Biochemist: The target is a bacterial DUF2695 domain-containing protein: MVPATRNSQSDTSHDRRPPIPLSSLGDIFDHLDRTSMTGYECDHTFALTSTFLQKNNLPVEATLEWLGENGAGCDCEVIFNVCPEWEDAVGYTPPDEDDA

The starting binder is a nanobody, numbered sequentially along its chain: QVQLVESGGGLVQAGGSLRLSCAASGRTFSNYNMGWFRQAPGKEREFVAAIRIFRRRRYYADSVKGRFTISRDNAKNTVYLQMNSLKPEDTAVYYCAAADLWGDVRVSSVYNYWGQGTQVTVSS

Here is the predicted structure of the unmutated complex.
Amino acid sequence: MVPATRNSQSDTSHDRRPPIPLSSLGDIFDHLDRTSMTGYECDHTFALTSTFLQKNNLPVEATLEWLGENGAGCDCEVIFNVCPEWEDAVGYTPPDEDDA
Amino acid sequence: QVQLVESGGGLVQAGGSLRLSCAASGRTFSNYNMGWFRQAPGKEREFVAAIRIFRRRRYYADSVKGRFTISRDNAKNTVYLQMNSLKPEDTAVYYCAAADLWGDVRVSSVYNYWGQGTQVTVSS
Repeated sequence: MVPATRNSQSDTSHDRRPPIPLSSLGDIFDHLDRTSMTGYECDHTFALTSTFLQKNNLPVEATLEWLGENGAGCDCEVIFNVCPEWEDAVGYTPPDEDDA
Repeated sequence: QVQLVESGGGLVQAGGSLRLSCAASGRTFSNYNMGWFRQAPGKEREFVAAIRIFRRRRYYADSVKGRFTISRDNAKNTVYLQMNSLKPEDTAVYYCAAADLWGDVRVSSVYNYWGQGTQVTVSS
């Protein structure tokens, strides 16, 4: 296996940049993560992600295709399959800044 | 599939400290929200603390806030619970749990993988 700066960088799908700014990808992660705590149930679609992209005038079809290439078929999988591989790249403030 | 093994439990006097560890087997540990729950004899299992994948966002039961700290080390596939200022009412079996399900991490039904538990006993 080829060593990677992240565990999955040996795959070509992890070398392709998203078709949106990394800050926007991070905002999607944050939106999904916070929504999951509210009692909202995932309907196994990209409902939340699509709505976020539309509201922010970001490319919907291209972004959902990229998410699919990175292992997500729904909002749940964006958090569980994409976020772990891309969290460092999106440059999010660590939770310590937000903790009590 | 992930397997979870807790350690670090034991007997401690009130006011003391313990650190629980939960070692996970599996190369995808970073893909799980992690939690600690506890169950005292004759009581229902209750939420203690959780740490999420994203930003390592942390949640605590009100009864432990300011005394307990959850942390995770994804490189070591391990989650920790640092327990300070222990009280006799903290006496319980402590369970590590992992979730790859959407939902409120304070709710036990969100977790689909559980350890066997480690006993913590706090004497007065």

Where do they meet?

Structural biologist: Mostly on the target's helices. One side of the site offers acidic D30 and D33 beside S36 and M37; the other includes nonpolar I79, F80 and P84. The nanobody's CDR2 reaches both, while W102 in its CDR3 lies against target L32, Y40, C76 and their neighbors. All structures and binding outcomes here are computational estimates, not measurements. Each mutant is compared with the parent, the best design so far.

Biochemist: What does R56T+L101D do?

Structural biologist: R56 in CDR2 grazes target E87, P94 and P95, and L101 in CDR3 brushes target F80. The mutant ranks far lower, with no reliable binding mode. Added negative charge probably suits this acidic target poorly, but the two replacements cannot be separated.

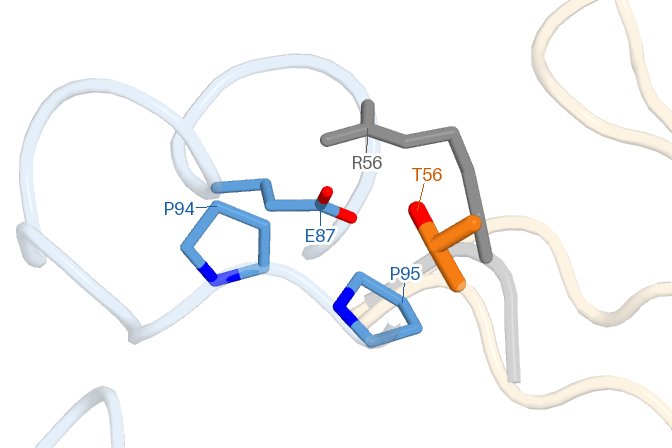
R56T near target E87, P94 and P95, with the old side chain gray, the new one orange and target residues blue. These views use one predicted model apiece and draw its polar contacts as dashes; a bond that most other predictions lack is treated as absent in the text.

Biochemist: And F54G?

Structural biologist: The ring of F54, in CDR2, rests against target F29, D30, D33, C83 and E87. Removing it is predicted to weaken binding greatly, and the pose becomes uncertain. Glycine probably leaves that space unfilled and loosens the loop.

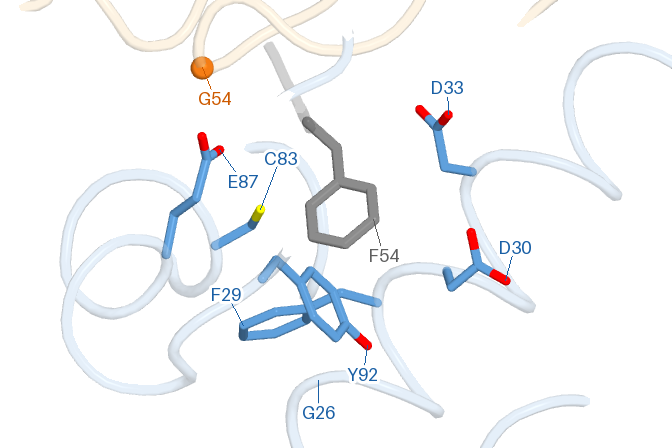
F54G with target F29, D30, D33, C83 and E87.

Biochemist: What about S30F in CDR1?

Structural biologist: The nanobody's S30 only skims target P84. This is a large predicted loss, leaving no dependable pose. Such a faint contact doesn't explain it, though a bulky ring might crowd the loop.

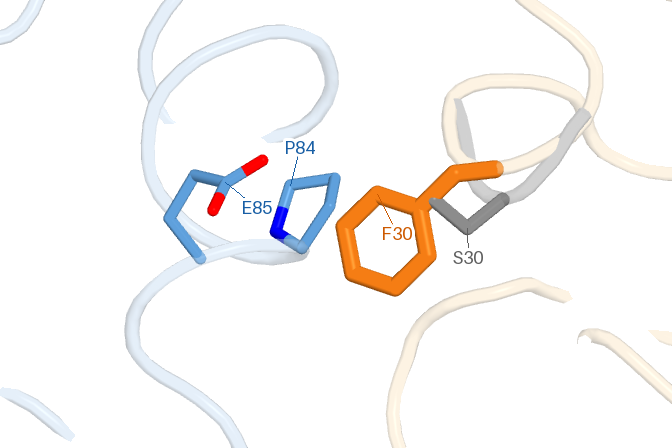
S30F beside target P84 and E85.

Biochemist: How does I53V fare?

Structural biologist: I53, in CDR2, leans on target F80 and P84. The mutant ranks higher and becomes the parent. V53 merely grazes target E87, and the nanobody's N31 loses a hydrogen bond to the F80 backbone. However, its L101 now meets F80, W102 reaches I79 and R55 touches T93. Losing a methyl group may let the neighboring side chains settle closer.

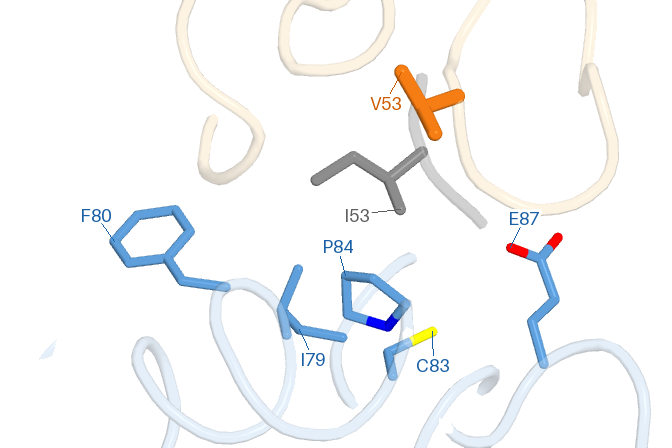
I53V among target F80, P84 and E87.

Biochemist: What happens with R52E?

Structural biologist: R52 in CDR2 forms a salt bridge with target D33, hydrogen-bonds to S36 and lies against M37. The replacement is predicted to be strongly deleterious, with no trustworthy pose. Glutamate likely forfeits that network and faces a like charge on D33.

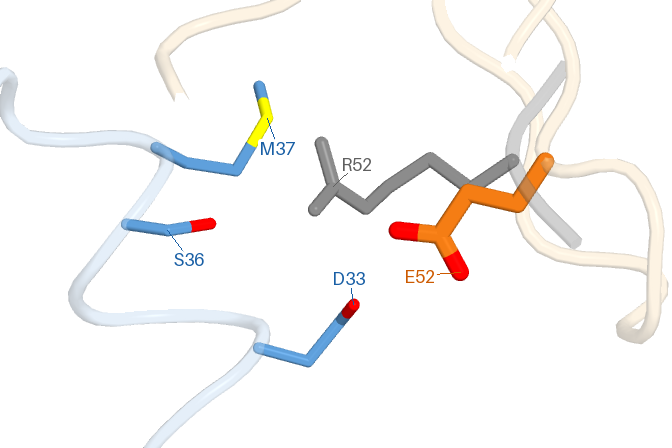
R52E with target D33, S36 and M37.

Biochemist: And D100Y in CDR3?

Structural biologist: The nanobody's D100 sits against target F80. The change is predicted to be neutral, so the parent stays. Tyrosine keeps that contact, and the nanobody's R55 picks up target Y92. Apparently the larger ring finds little extra to grip.

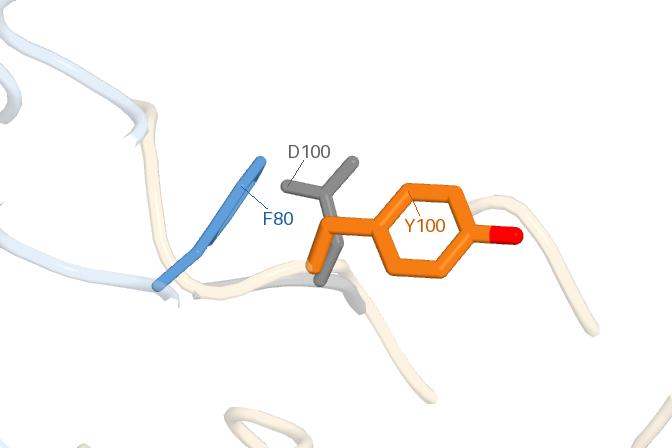
D100Y beside target F80.

Biochemist: What of R106L, also in CDR3?

Structural biologist: R106 touches target M37 and hydrogen-bonds to its backbone. The mutant ranks much worse and cannot be placed with confidence. Leucine could suit a methionine neighbor, but it lacks arginine's reach, charge and side-chain hydrogen bonding, any of which may matter.

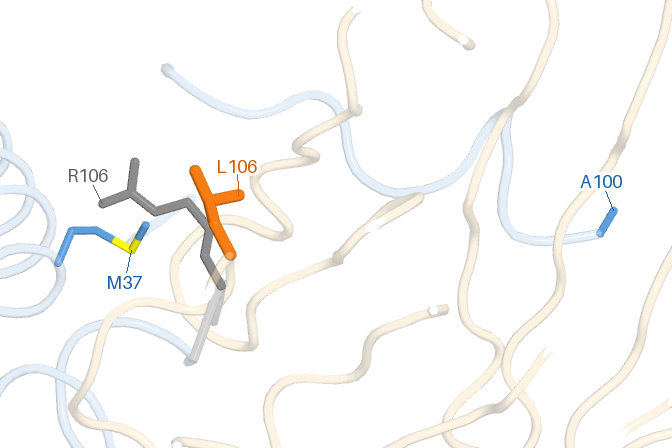
R106L near target M37 and A100.

Biochemist: How about R52I+G103R?

Structural biologist: R52 engages target D33, S36 and M37, while the backbone of G103 in CDR3 hydrogen-bonds to S36. The pair brings a large predicted loss and an unresolved pose. Isoleucine cannot make the salt bridge, and arginine may crowd the close approach to S36; either could be responsible.

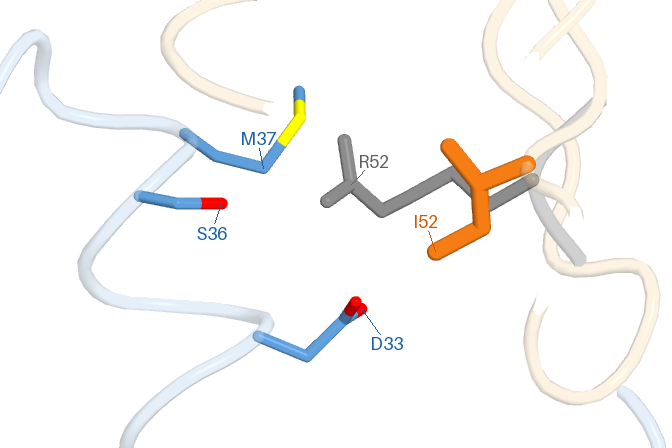
R52I with target D33, S36 and M37.

Biochemist: And R52F+L101W?

Structural biologist: R52 has the same partners, and L101 in this parent contacts target I79 and F80. The mutant ranks far below the parent, without a credible pose. Phenylalanine also gives up the pairing with D33, though tryptophan could simply be too large for its spot.

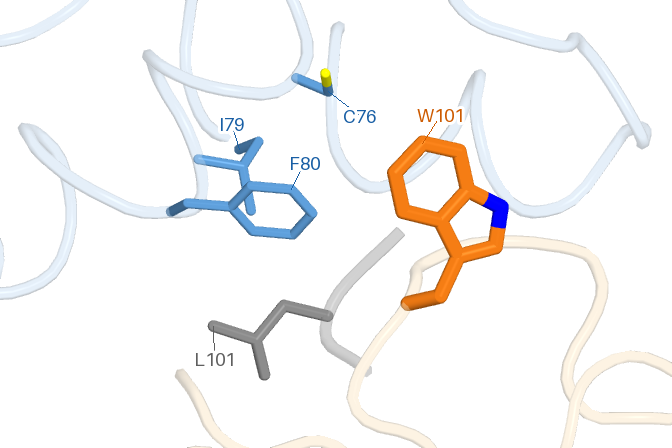
L101W near target C76, I79 and F80.

Biochemist: What does R58P do in CDR2?

Structural biologist: R58 lightly touches P95 and D99 in the target's acidic tail. Binding is predicted to weaken sharply, and no clear pose emerges. Losing a positive charge near that tail may contribute, and proline could also distort the nanobody's backbone.

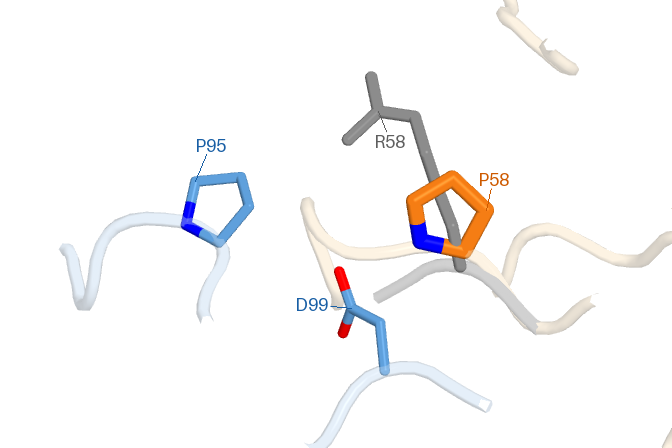
R58P near target P95 and D99.

Biochemist: What about N33D in CDR1?

Structural biologist: The nanobody's N33 has no consistent partner on the target. The mutant ranks far lower, its placement uncertain. Direct contacts offer no explanation; the new charge might disturb the nanobody's loops or repel the acidic target.

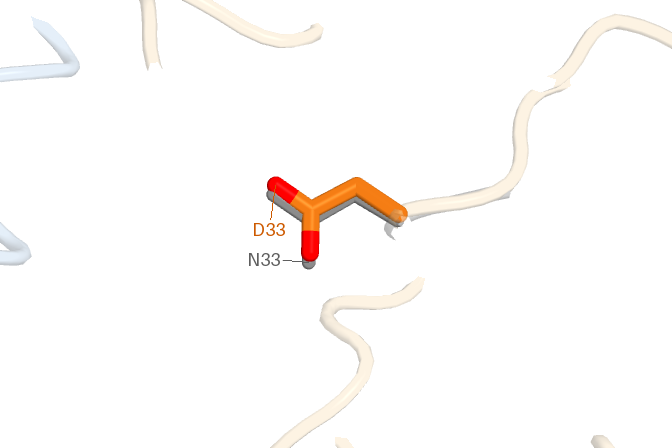
N33D, with no target residue close enough to be drawn.

Biochemist: And R55P?

Structural biologist: R55, in CDR2, lies against target T93 and hydrogen-bonds to it. Proline is predicted to be highly deleterious, and the pose is unreliable. It removes a long, charged hydrogen-bond donor and restricts the backbone, which may reshape the loop.

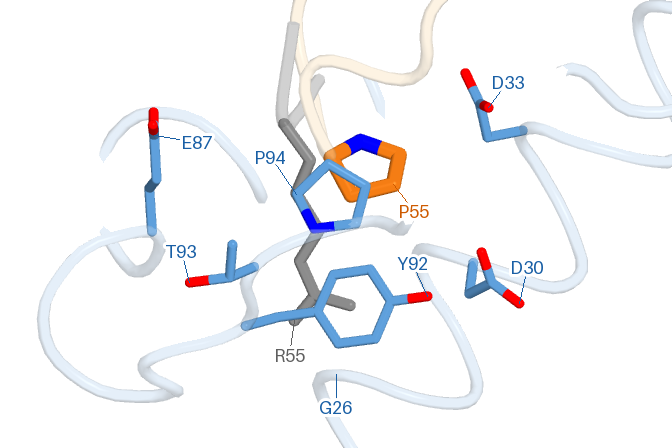
R55P with target D30, E87, Y92 and T93.

Biochemist: How does F54V compare?

Structural biologist: F54 here contacts target F29, D30, D33 and C83. Valine gives a predicted gain and joins V53 in the new parent. It retains F29 and D33, while the nanobody's R55 now forms a salt bridge with target D27, hydrogen-bonds to the G26 backbone and rests on D30. Its W102 loses target L32. Unlike glycine, valine still supplies nonpolar contact, and its compactness may give R55 access to the acidic helix.

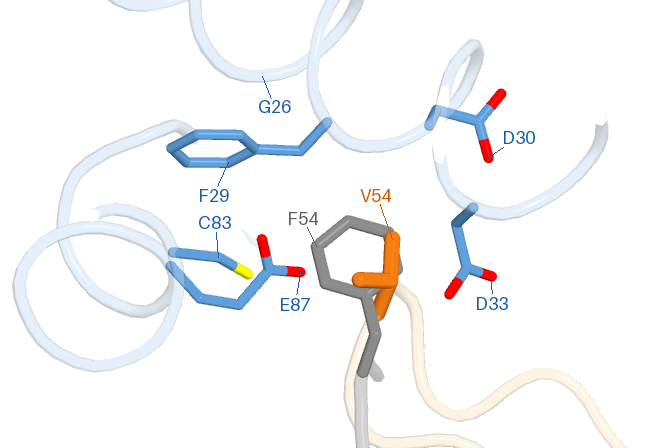
F54V with target G26, F29, D30 and D33.

Biochemist: What happens with R58N?

Structural biologist: In this parent, R58 hydrogen-bonds to the backbone of target D96. The mutant ranks much worse, with no convincing pose. Since asparagine fares poorly too, proline's rigidity is probably not the whole story: arginine's length and charge seem useful near the tail.

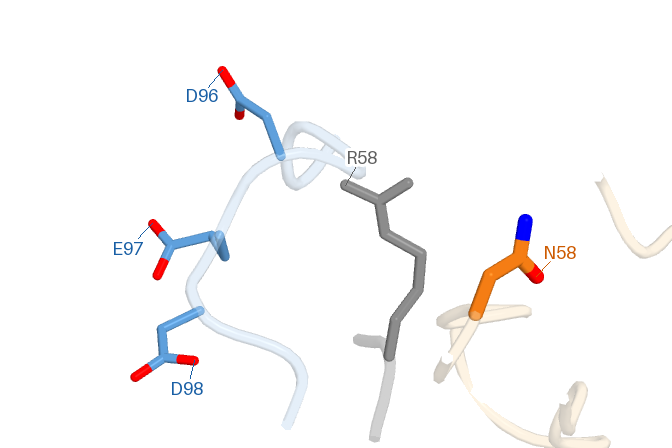
R58N near target D96, E97 and D98.

Biochemist: And L101K+R106H?

Structural biologist: L101 nestles against target I79, F80 and P84, and R106 touches M37. Together the replacements are predicted to weaken binding severely, leaving the pose in doubt. Lysine brings charge to a nonpolar patch, and histidine, like leucine earlier, lacks arginine's reach. Their individual effects are unknown.

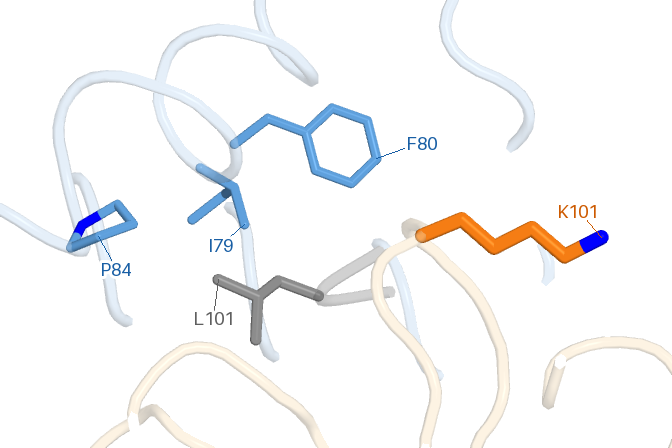
L101K with target I79, F80 and P84.

Biochemist: What does G103R do alone?

Structural biologist: G103 makes its backbone hydrogen bond to target S36. The result is a large predicted loss, without a settled pose. This replacement could therefore account for the R52I+G103R result by itself. There may be no room for a side chain here.

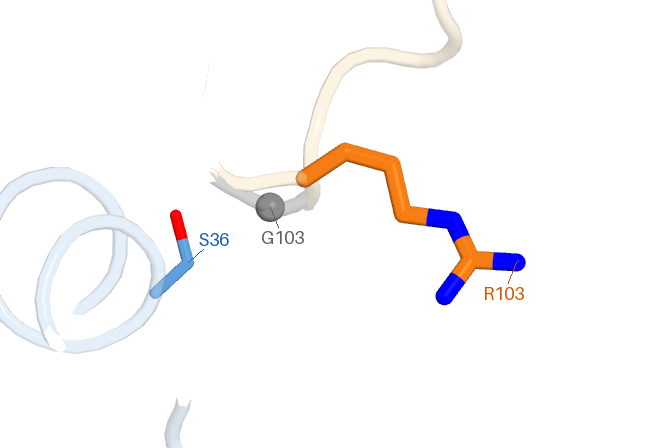
G103R beside target S36.

Biochemist: How about V54I?

Structural biologist: V54 contacts target F29 and D33. The mutant ranks far lower. Isoleucine keeps D33 but trades F29 for I79. The nanobody's R55 loses its salt bridge to target D27 and its backbone hydrogen bond to E87, and its D100 leaves target F80. The extra methyl group seems to shift the fit. Because the larger phenylalanine is accommodated, shape probably matters as well as volume.

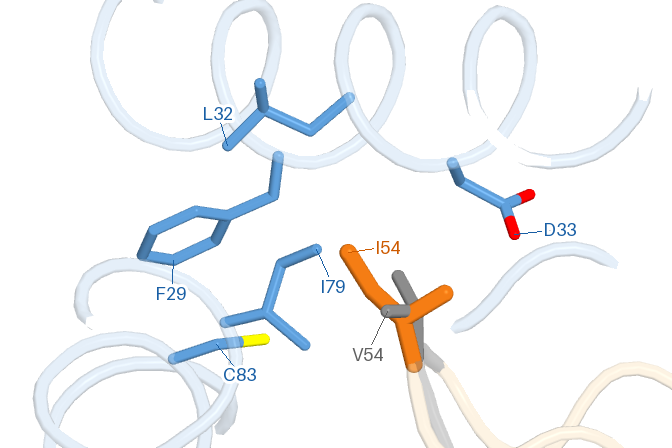
V54I with target F29, D33 and I79.

Biochemist: And G103N?

Structural biologist: The parent's G103 still bonds through its backbone to target S36. Asparagine is predicted to be strongly deleterious, with no well-defined pose. Even a modest side chain fares badly, suggesting that the loop needs glycine's small size or its backbone flexibility.

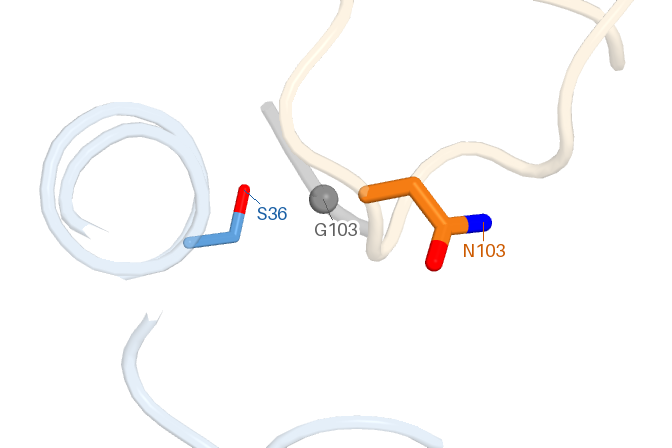
G103N beside target S36.

Biochemist: What does N31L+V107P do?

Structural biologist: N31 in CDR1 just brushes target P84, and V107 in CDR3 makes no lasting contact. The mutant ranks better, and both replacements are kept. L31 now rests on P84, P107 still has no steady partner, and the nanobody's D104 and R106 lose contact with target M37. Leucine plausibly suits the nonpolar proline ring, while P107 may stiffen CDR3, but neither can be credited alone.

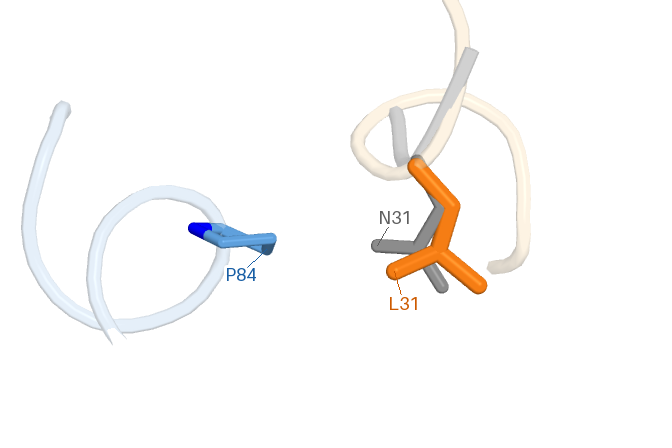
N31L beside target P84.

Biochemist: Which design is best overall?

Structural biologist: The one carrying N31L+I53V+F54V+V107P. It ranks far above the starting nanobody, and its interface is predicted with confidence. Its sequence is: QVQLVESGGGLVQAGGSLRLSCAASGRTFSLYNMGWFRQAPGKEREFVAAIRVVRRRRYYADSVKGRFTISRDNAKNTVYLQMNSLKPEDTAVYYCAAADLWGDVRPSSVYNYWGQGTQVTVSS

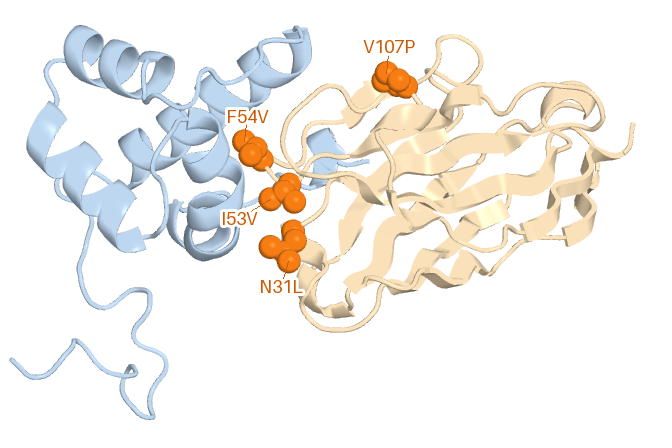
The final complex, with the target pale blue, the nanobody pale orange and side chains that differ from the start as orange spheres.

Biochemist: So what does this target want from a binder?

Structural biologist: The predictions favor arginines in CDR2 facing its acidic residues. The nanobody's R52 pairs with target D33, R55 with D27 and D30, R57 with D30 and D33, and R58 with D99. Single replacements support R52, R55 and R58, whereas the case for R57 rests on contacts alone. Between them, compact nonpolar side chains are favored, with valine the best of those tried at both 53 and 54.

In CDR3, the modelled interface relies on W102, never replaced, which lies against target S36, Y40, D75, C76, I79 and F80. Glycine is favored at 103, bonding to target S36. Leucines at 31 and 101 cover the target's nonpolar patch around P84 and I79, though neither is assessed in isolation. Position 100 accepts aspartate or tyrosine.

The predictions argue against stripping out the CDR2 arginines, putting proline at 55 or 58, adding acid at 33 or 52, placing glycine or isoleucine at 54, and giving 103 a side chain. They also disfavor phenylalanine at 30 and leucine at 106, so a position with little direct contact is not necessarily free to change.